Editing a nanobody against an Aquimarina porin family protein

The target, a porin family protein from Aquimarina (possibly a single domain of it): MNLKTAYTLLVLTITFSITTYAQEEQDYGFNKGDFYVSGAFKYSSLISDQFYPDNELFVEPSFGYFISDNISLGVQSEFLLSNTDNYDAFGVGVNGRYYFIPKKRFNVFTELAVDYSNTKSSFSSFRDNTEAFSTTFSTGLNYFITKNLSLFAKFEILDYSYSEVDVNSGSFFQFQNPRSYDNHTLRIGPENLHLGILYKF

The starting nanobody, numbered sequentially rather than by an antibody scheme: QVQLVETGGGLVQAGGSLRLSCATSGFLNDVLQMGWYRQAPGKERELVASIYSEDRILYADSVKGRFTISRDNAKNTISLEMNSLKPDDTAVYYCNIRRNSRFARRNWGQGTQVTVSS

A model of the two together, with the target as the first chain:
Amino acid sequence: MNLKTAYTLLVLTITFSITTYAQEEQDYGFNKGDFYVSGAFKYSSLISDQFYPDNELFVEPSFGYFISDNISLGVQSEFLLSNTDNYDAFGVGVNGRYYFIPKKRFNVFTELAVDYSNTKSSFSSFRDNTEAFSTTFSTGLNYFITKNLSLFAKFEILDYSYSEVDVNSGSFFQFQNPRSYDNHTLRIGPENLHLGILYKF
Amino acid sequence: QVQLVETGGGLVQAGGSLRLSCATSGFLNDVLQMGWYRQAPGKERELVASIYSEDRILYADSVKGRFTISRDNAKNTISLEMNSLKPDDTAVYYCNIRRNSRFARRNWGQGTQVTVSS
């Protein structure tokens, strides 16, 4: 076999493989006008010997729409599944995502979300109600396992939360002022892993 | 993440005193509420004392006037001073912190046993 012929066949084979791979990547991803439904689990504060006793698992259904190839707008909610007796919690919000490489099978996004959440606690006759408003900046990864179905992971990077506590118990405890203080928190660093699936129509 | 460790439990005679302490593994800069809870055998966990701020301290009726909750932000600790202890105060005592976050996430300590003998 001539050395030039072998090199030429190798180069053509590599070029064809690259072209075929690139075409497969074009068969995946997001386009303007796409919409999706998704569901995720929120996993927070995980590396502790204590995470089993009060397992708080949140499920997060969401819906989104691509206003461009790179940008989606969506709505989400969160529900506590692990209601063990003394807490009830839910959240609702809106988000925007920017996908850096939306046409790839594997792609990366950032997300800005604004959420309202409500938590009620009850111990005997003591009750309180906490309302929180949060703005969260996140980054995530998305991988299409089929042309319509993907897996994603998302981490919260920055979170600003504002909470108000309303202590509304008249049974056992001396009342305090029902609405008495604002609490503001800025949190920085990767936290609250979200793992989910997404179906694109 | 914040971990809580309770100390100061033990066996005491009726009418005696104990001081429980709860150390945190981090700063308490985002706390909405701190509390002491207890659970006697065969009973539901109940609130003993709660602090939202220095002006907003709540006590269960059964401990009012006998127990005092306090916090020391410089040492990242919360304390429960228990005086005039009764056999009915026998329980596992738990420290709890609720943080300023989405859903006001709670953290529990492992608990410390308090036994009051007659």

All structures and binding effects described here were computed, and none was measured.

The first design, L58Q/F103Y, was strongly disfavored by the calculation. In the starting baseline, the binder's L58 in CDR2 rested against target F126, and F103 in CDR3 lay on a patch including target F58, A89 and F90. Both edits added polarity at largely hydrophobic contacts, a plausible cost, but the design had no reliable pose to confirm this.

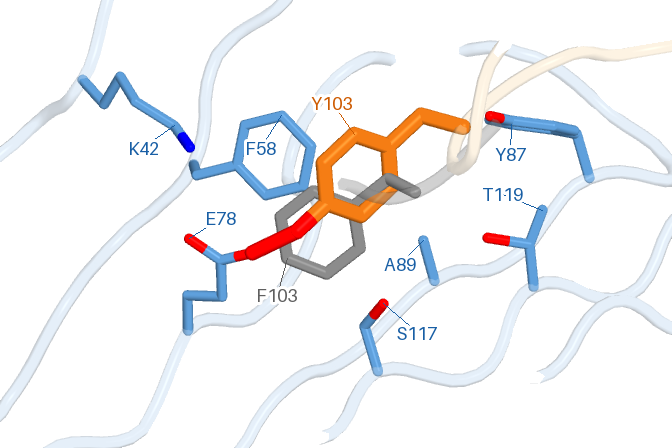
F103Y near target F58, E78 and A89, with the old side chain gray, the new one orange and target residues blue. Here and below, any dashes link polar atoms that lie close in one sampled model; a bond that most other predictions lack is treated as absent in the text.

D55Y/R56H/R98W/R106W was a much poorer predicted binder. In the baseline's CDR3, R98 and R106 formed salt bridges with target D128 and E56, which tryptophan cannot do. In CDR2, R56 hydrogen-bonded to the backbone of target S180, while D55 had no lasting partner. The new placement was uncertain, and no single edit could be blamed.

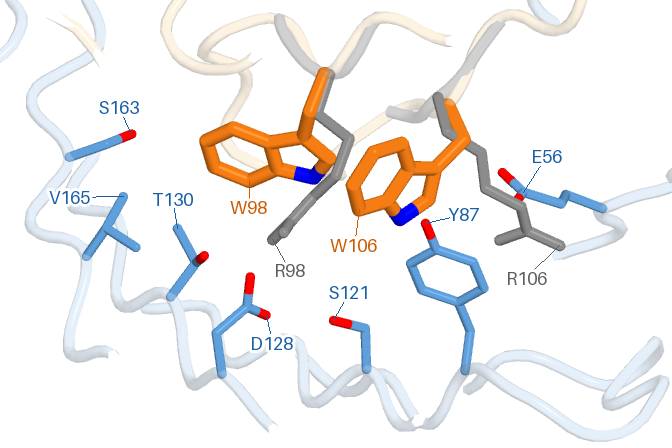
R98W and R106W, laid onto the earlier pose, near target E56, Y87 and D128.

Y52K/Y59K was expected to hurt badly. The binder's Y52 in CDR2 had nestled among target F126, V165, V167 and Y181 while hydrogen-bonding to D128, whereas Y59 only grazed target F173. No dependable pose emerged, but a flexible, charged lysine seemed a poor substitute for a ring in such hydrophobic surroundings.

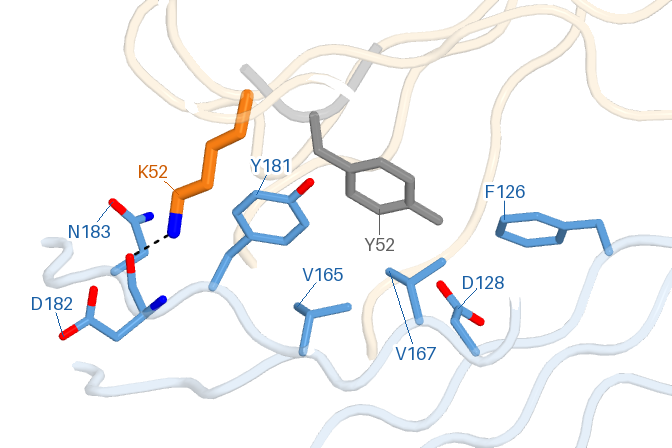
Y52K among target F126, D128, V165, V167 and Y181.

The calculation disfavored V31I/L58Q. V31 in CDR1 had only brushed target N183, and glutamine again replaced the leucine beside target F126. This design also lacked a trustworthy pose. Its shared edit with the first design cast suspicion on L58Q, though that edit was never tested alone.

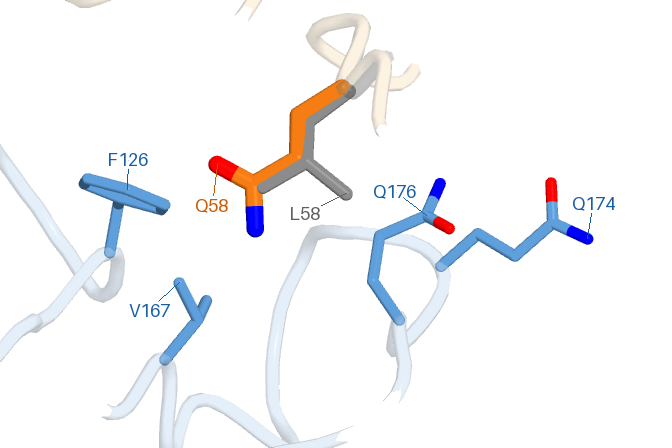
L58Q, laid onto the earlier pose, near target F126, V167 and Q174.

R98G/S101R/F103V/R105P, all in CDR3, gave a far poorer predicted binder. The edits removed the arginines paired with target D128 and E56, shrank the side chain on the target's F58 patch, and added bulk where S101 had skimmed target A132, S161 and S163. Without a credible pose, these possible costs could not be separated.

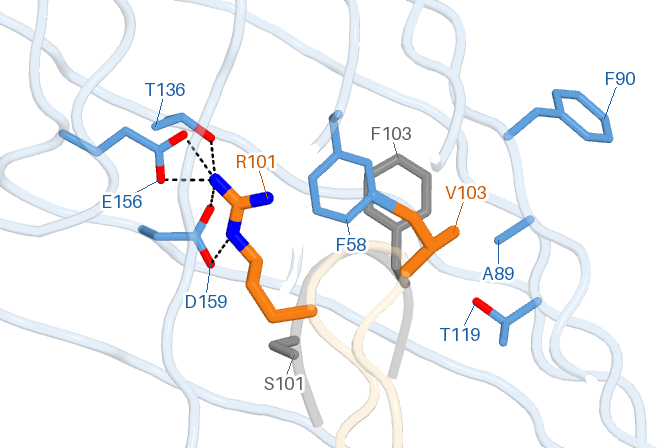
F103V and S101R with target F58, A89, F90, E156 and D159.

Y52E/N96G was expected to hurt. The binder shifted, and its E52 kept only target Y181, losing the tyrosine's contacts with F126, V165, V167 and D128. Glutamate would be an awkward neighbor for that aspartate. Position 96 in CDR3 made no steady target contact in either form, although glycine could have loosened the loop.

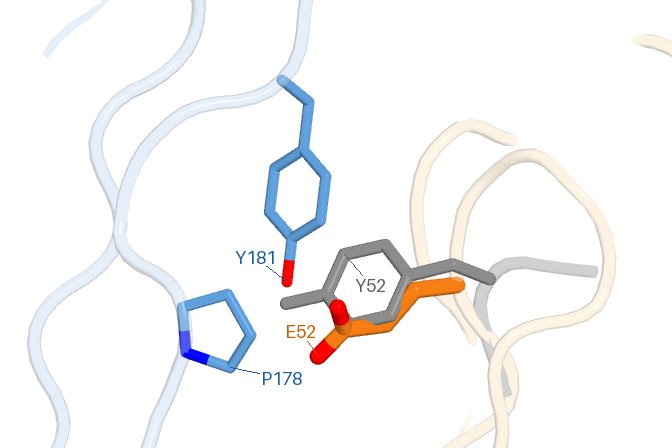
Y52E near target P178 and Y181, with the old binder laid onto the new pose.

F103I/R106F was favored by the calculation and became the baseline. The binder's I103 still covered target F58, E78, A89 and F90, and a backbone hydrogen bond to target S117 now came from R102 instead of residue 103. F106 gave up the salt bridge to target E56 but lay against Y87, S121 and F123. Hydrophobic packing may have repaid the lost charge pair, though either edit could have driven the gain.

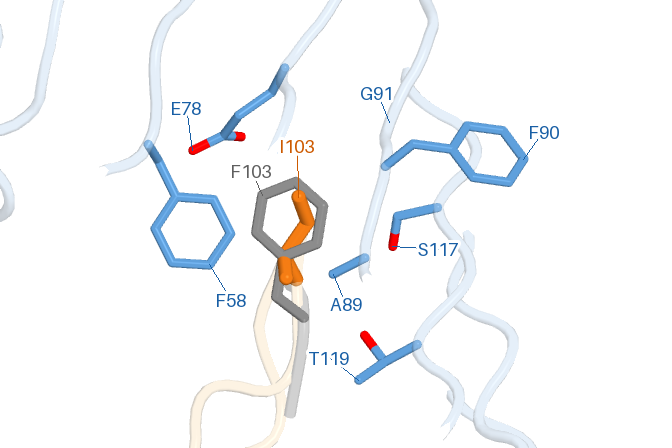
F103I beside target F58, E78, A89 and F90.

R56I/F106G was a better predicted binder and was carried forward. In CDR2, I56 traded a hydrogen bond to the backbone of target S180 for a seat among V167, F175, R179 and Y181, a surface suited to nonpolar side chains. Nearby, the binder's S53 gained hydrogen bonds to target Y181 and N183, and E54 settled against Y181. G106 surrendered nearly all of the phenylalanine's contacts, so the gain more likely came from CDR2.

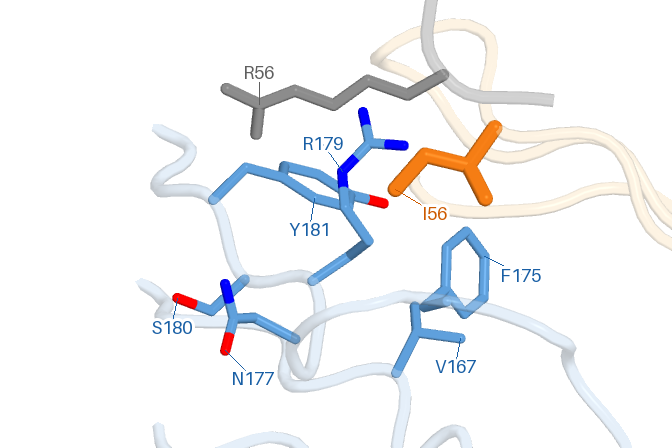
R56I near target V167, F175, R179 and Y181.

R102K/G106F left predicted binding about the same, and the baseline stayed. In CDR3, R102 had formed salt bridges with target E60, E78 and E156, though it sat near the like-charged K42. The lysine paired with target D115 instead. F106 regained its packing, while the binder's S53 and E54 lost their hold on target Y181. Gains and losses may have canceled.

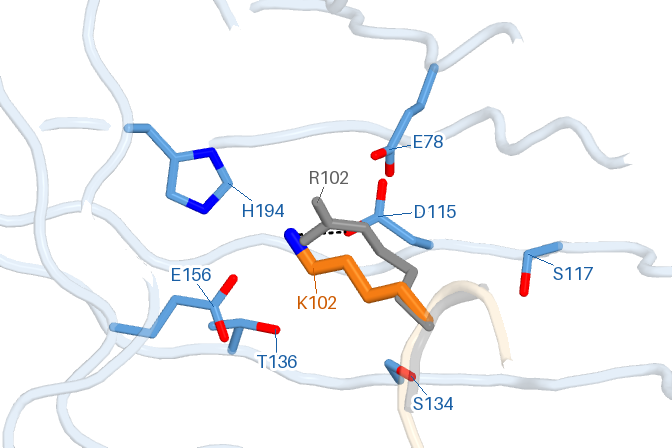
R102K among target E78, D115, S117 and E156.

R98H/R105V was disfavored by the calculation. The binder's H98 hydrogen-bonded to target Y87 but lost the arginine's links to D128 and T130. V105 still touched target F58 and Y87, without the salt bridge to E56 or the hydrogen bond to S44. Giving up both charge pairs together was a plausible cost, and CDR2 also lost contacts with target Y181.

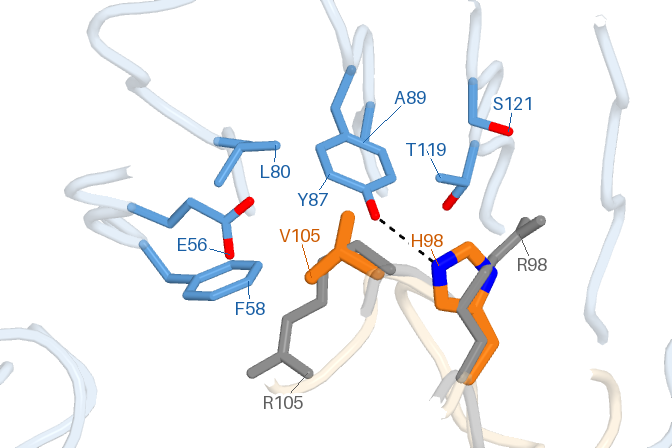
R98H and R105V near target E56, F58, L80 and Y87.

Y59E/R102P produced a much poorer predicted binder. Y59 in CDR2 had hardly reached the target, so little direct contact was lost there. The binder's P102 kept the backbone hydrogen bond to target S117 but none of the salt bridges. The acidic cluster probably needed a positive partner, and proline may also have strained CDR3.

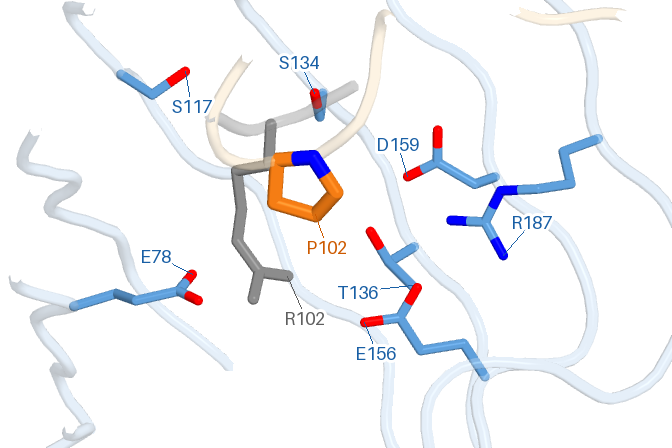
R102P near target E78, S117 and E156.

N29S/S53L was expected to hurt. In CDR1, serine dropped the hydrogen bond from N29 to the backbone of target L186. In CDR2, L53 still touched target Y181 and N183 but could not hydrogen-bond through its side chain as serine had. Both edits thus removed polar links that extra packing apparently failed to replace.

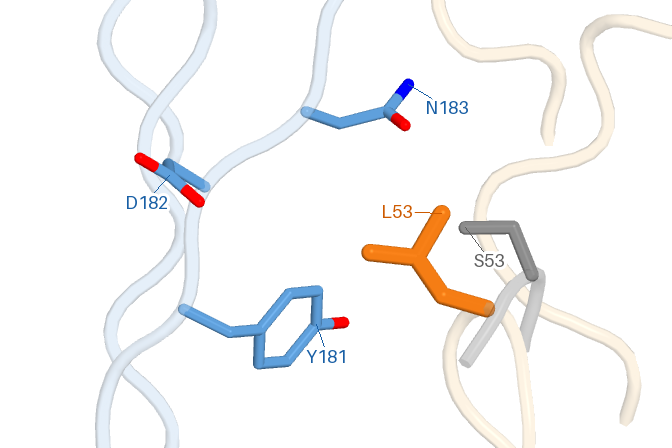
S53L beside target Y181, D182 and N183.

The calculation showed no clear preference for L58I/R102K, so it was not kept. The binder's I58 stayed on target F126 and exchanged F175 for V167 and Q174. K102 formed salt bridges with target D115 and E156. Each edit preserved the character of its side chain, hydrophobic or positive, which may explain the even result.

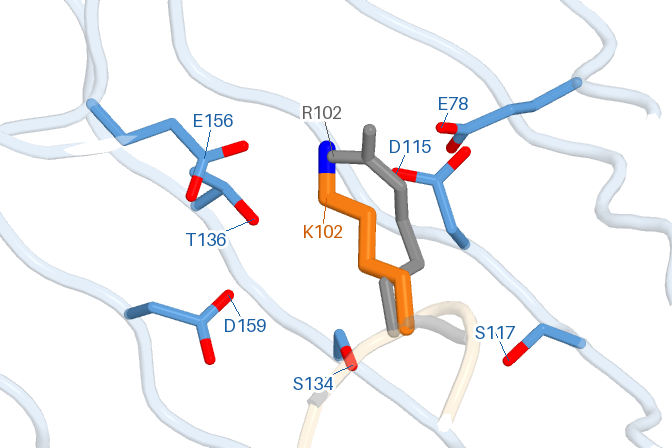
R102K with target D115, T136 and E156.

Y52D/L58A/R98I/G106I was heavily disfavored. The binder adopted a different pose, in which its D52 and A58 had no steady partners. I98 lost the salt bridge to target D128 and lay on V165 and Y181, while I106 met D128 and V165. Stripping away several anchors at once probably undid the original fit, and the new contacts did not compensate.

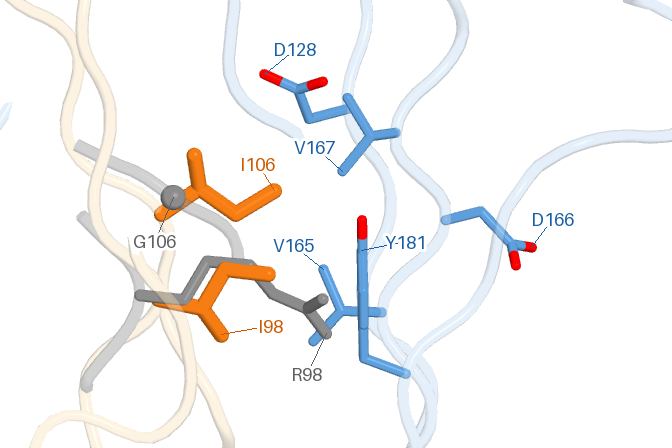
R98I and G106I near target D128, V165 and Y181, with the old binder laid onto the new pose.

D30H/L32S/E54V/R102K was expected to hurt greatly. In CDR1, H30 only grazed target T185, which D30 had pressed against, and S32 lost the leucine's contacts with target V165, N183 and Y181. V54 in CDR2 also left target Y181. K102 paired with target D115, as it had in designs with little net change, so the CDR1 and CDR2 losses were the likelier cause.

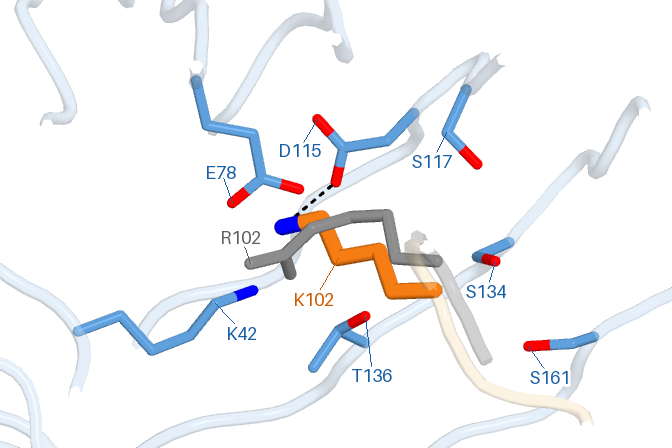
R102K near target K42, E78, D115 and S117.

I56Y/N100P/R102K/R105T was a better predicted binder and became the baseline. In CDR3, P100 exchanged the asparagine's hydrogen bonds for broad contact with target S161 to S163 and N183 to T185, and its ring may have steadied the loop. K102 paired with target D115 and E156. T105 lost the salt bridge to target E56 but stayed against it and made a backbone hydrogen bond to Y87. Y56 retained target R179 and Y181, and CDR1 gained hydrogen bonds to target N183 and T185. No edit could be credited alone.

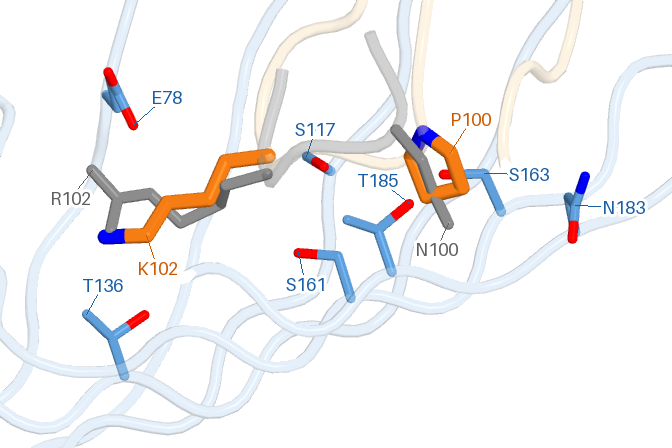
N100P and R102K with target S117, T136, S161, S163, N183 and T185.

Y52V/Y56V/R99T/I103R was strongly disfavored by the calculation. The pose shifted, with the binder's V52 losing target D128 and V165, and V56 losing R179. R103 found a salt bridge with target E78 but left A89 and F90, while R99 in CDR3 had had little contact to lose. CDR1 also lost its hold on target T185. The new charge pair apparently could not offset the reduced packing.

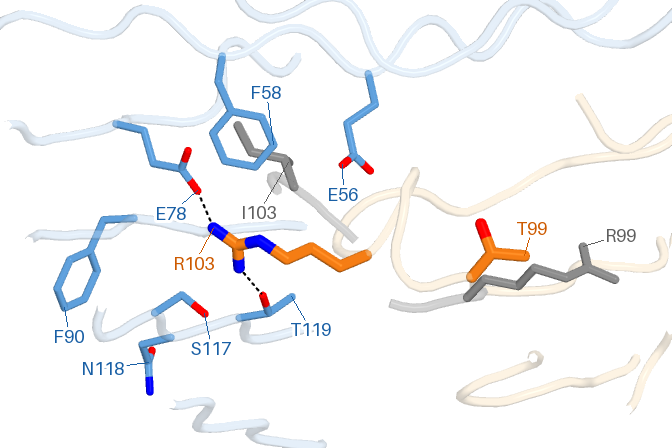
I103R and R99T near target F58, E78 and F90, with the old binder laid onto the new pose.

The best design overall was therefore the one made with I56Y/N100P/R102K/R105T. It differed from the start by R56Y/N100P/R102K/F103I/R105T/R106G and was a far better predicted binder, with a confidently modelled interface.

Its sequence: QVQLVETGGGLVQAGGSLRLSCATSGFLNDVLQMGWYRQAPGKERELVASIYSEDYILYADSVKGRFTISRDNAKNTISLEMNSLKPDDTAVYYCNIRRPSKIATGNWGQGTQVTVSS

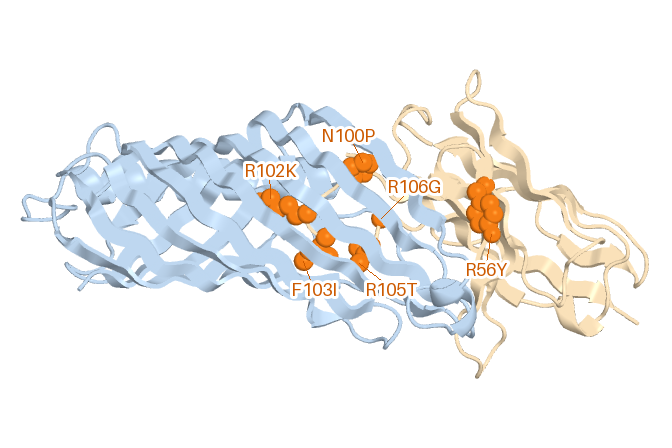
The final complex, with the target pale blue, the binder pale orange and the side chains that differ from the start as orange spheres.

For this target, the predictions favored a CDR3 that combined well-placed charge with hydrophobic packing. That meant R98 facing target D128, arginine or lysine at 102 in the acidic region around target D115 and E156, and isoleucine at 103 on target F58, A89 and F90. Proline suited position 100, against the target strands carrying S163 and T185, and the best design did without the arginines at 105 and 106.

In CDR2, the predictions favored tyrosine at 52 to span target D128, V165, V167 and Y181, a small hydrogen-bonding serine at 53, isoleucine or tyrosine at 56 against target R179 and Y181, and leucine or isoleucine at 58 on target F126. In CDR1, they favored keeping L32 on target V165, and N29 and D30 near target N183 and T185. Framework residues Y37, R45, L47 and W108 completed the modelled interface around target F123 and F126.

The changes to avoid, as predicted, were replacing the binder's Y52 or R98, removing the positive charge at 102, putting polar or very small side chains at 32 or 58, and using tyrosine, valine or arginine at 103. Because every design combined edits, each of these preferences remained an inference from groups of changes.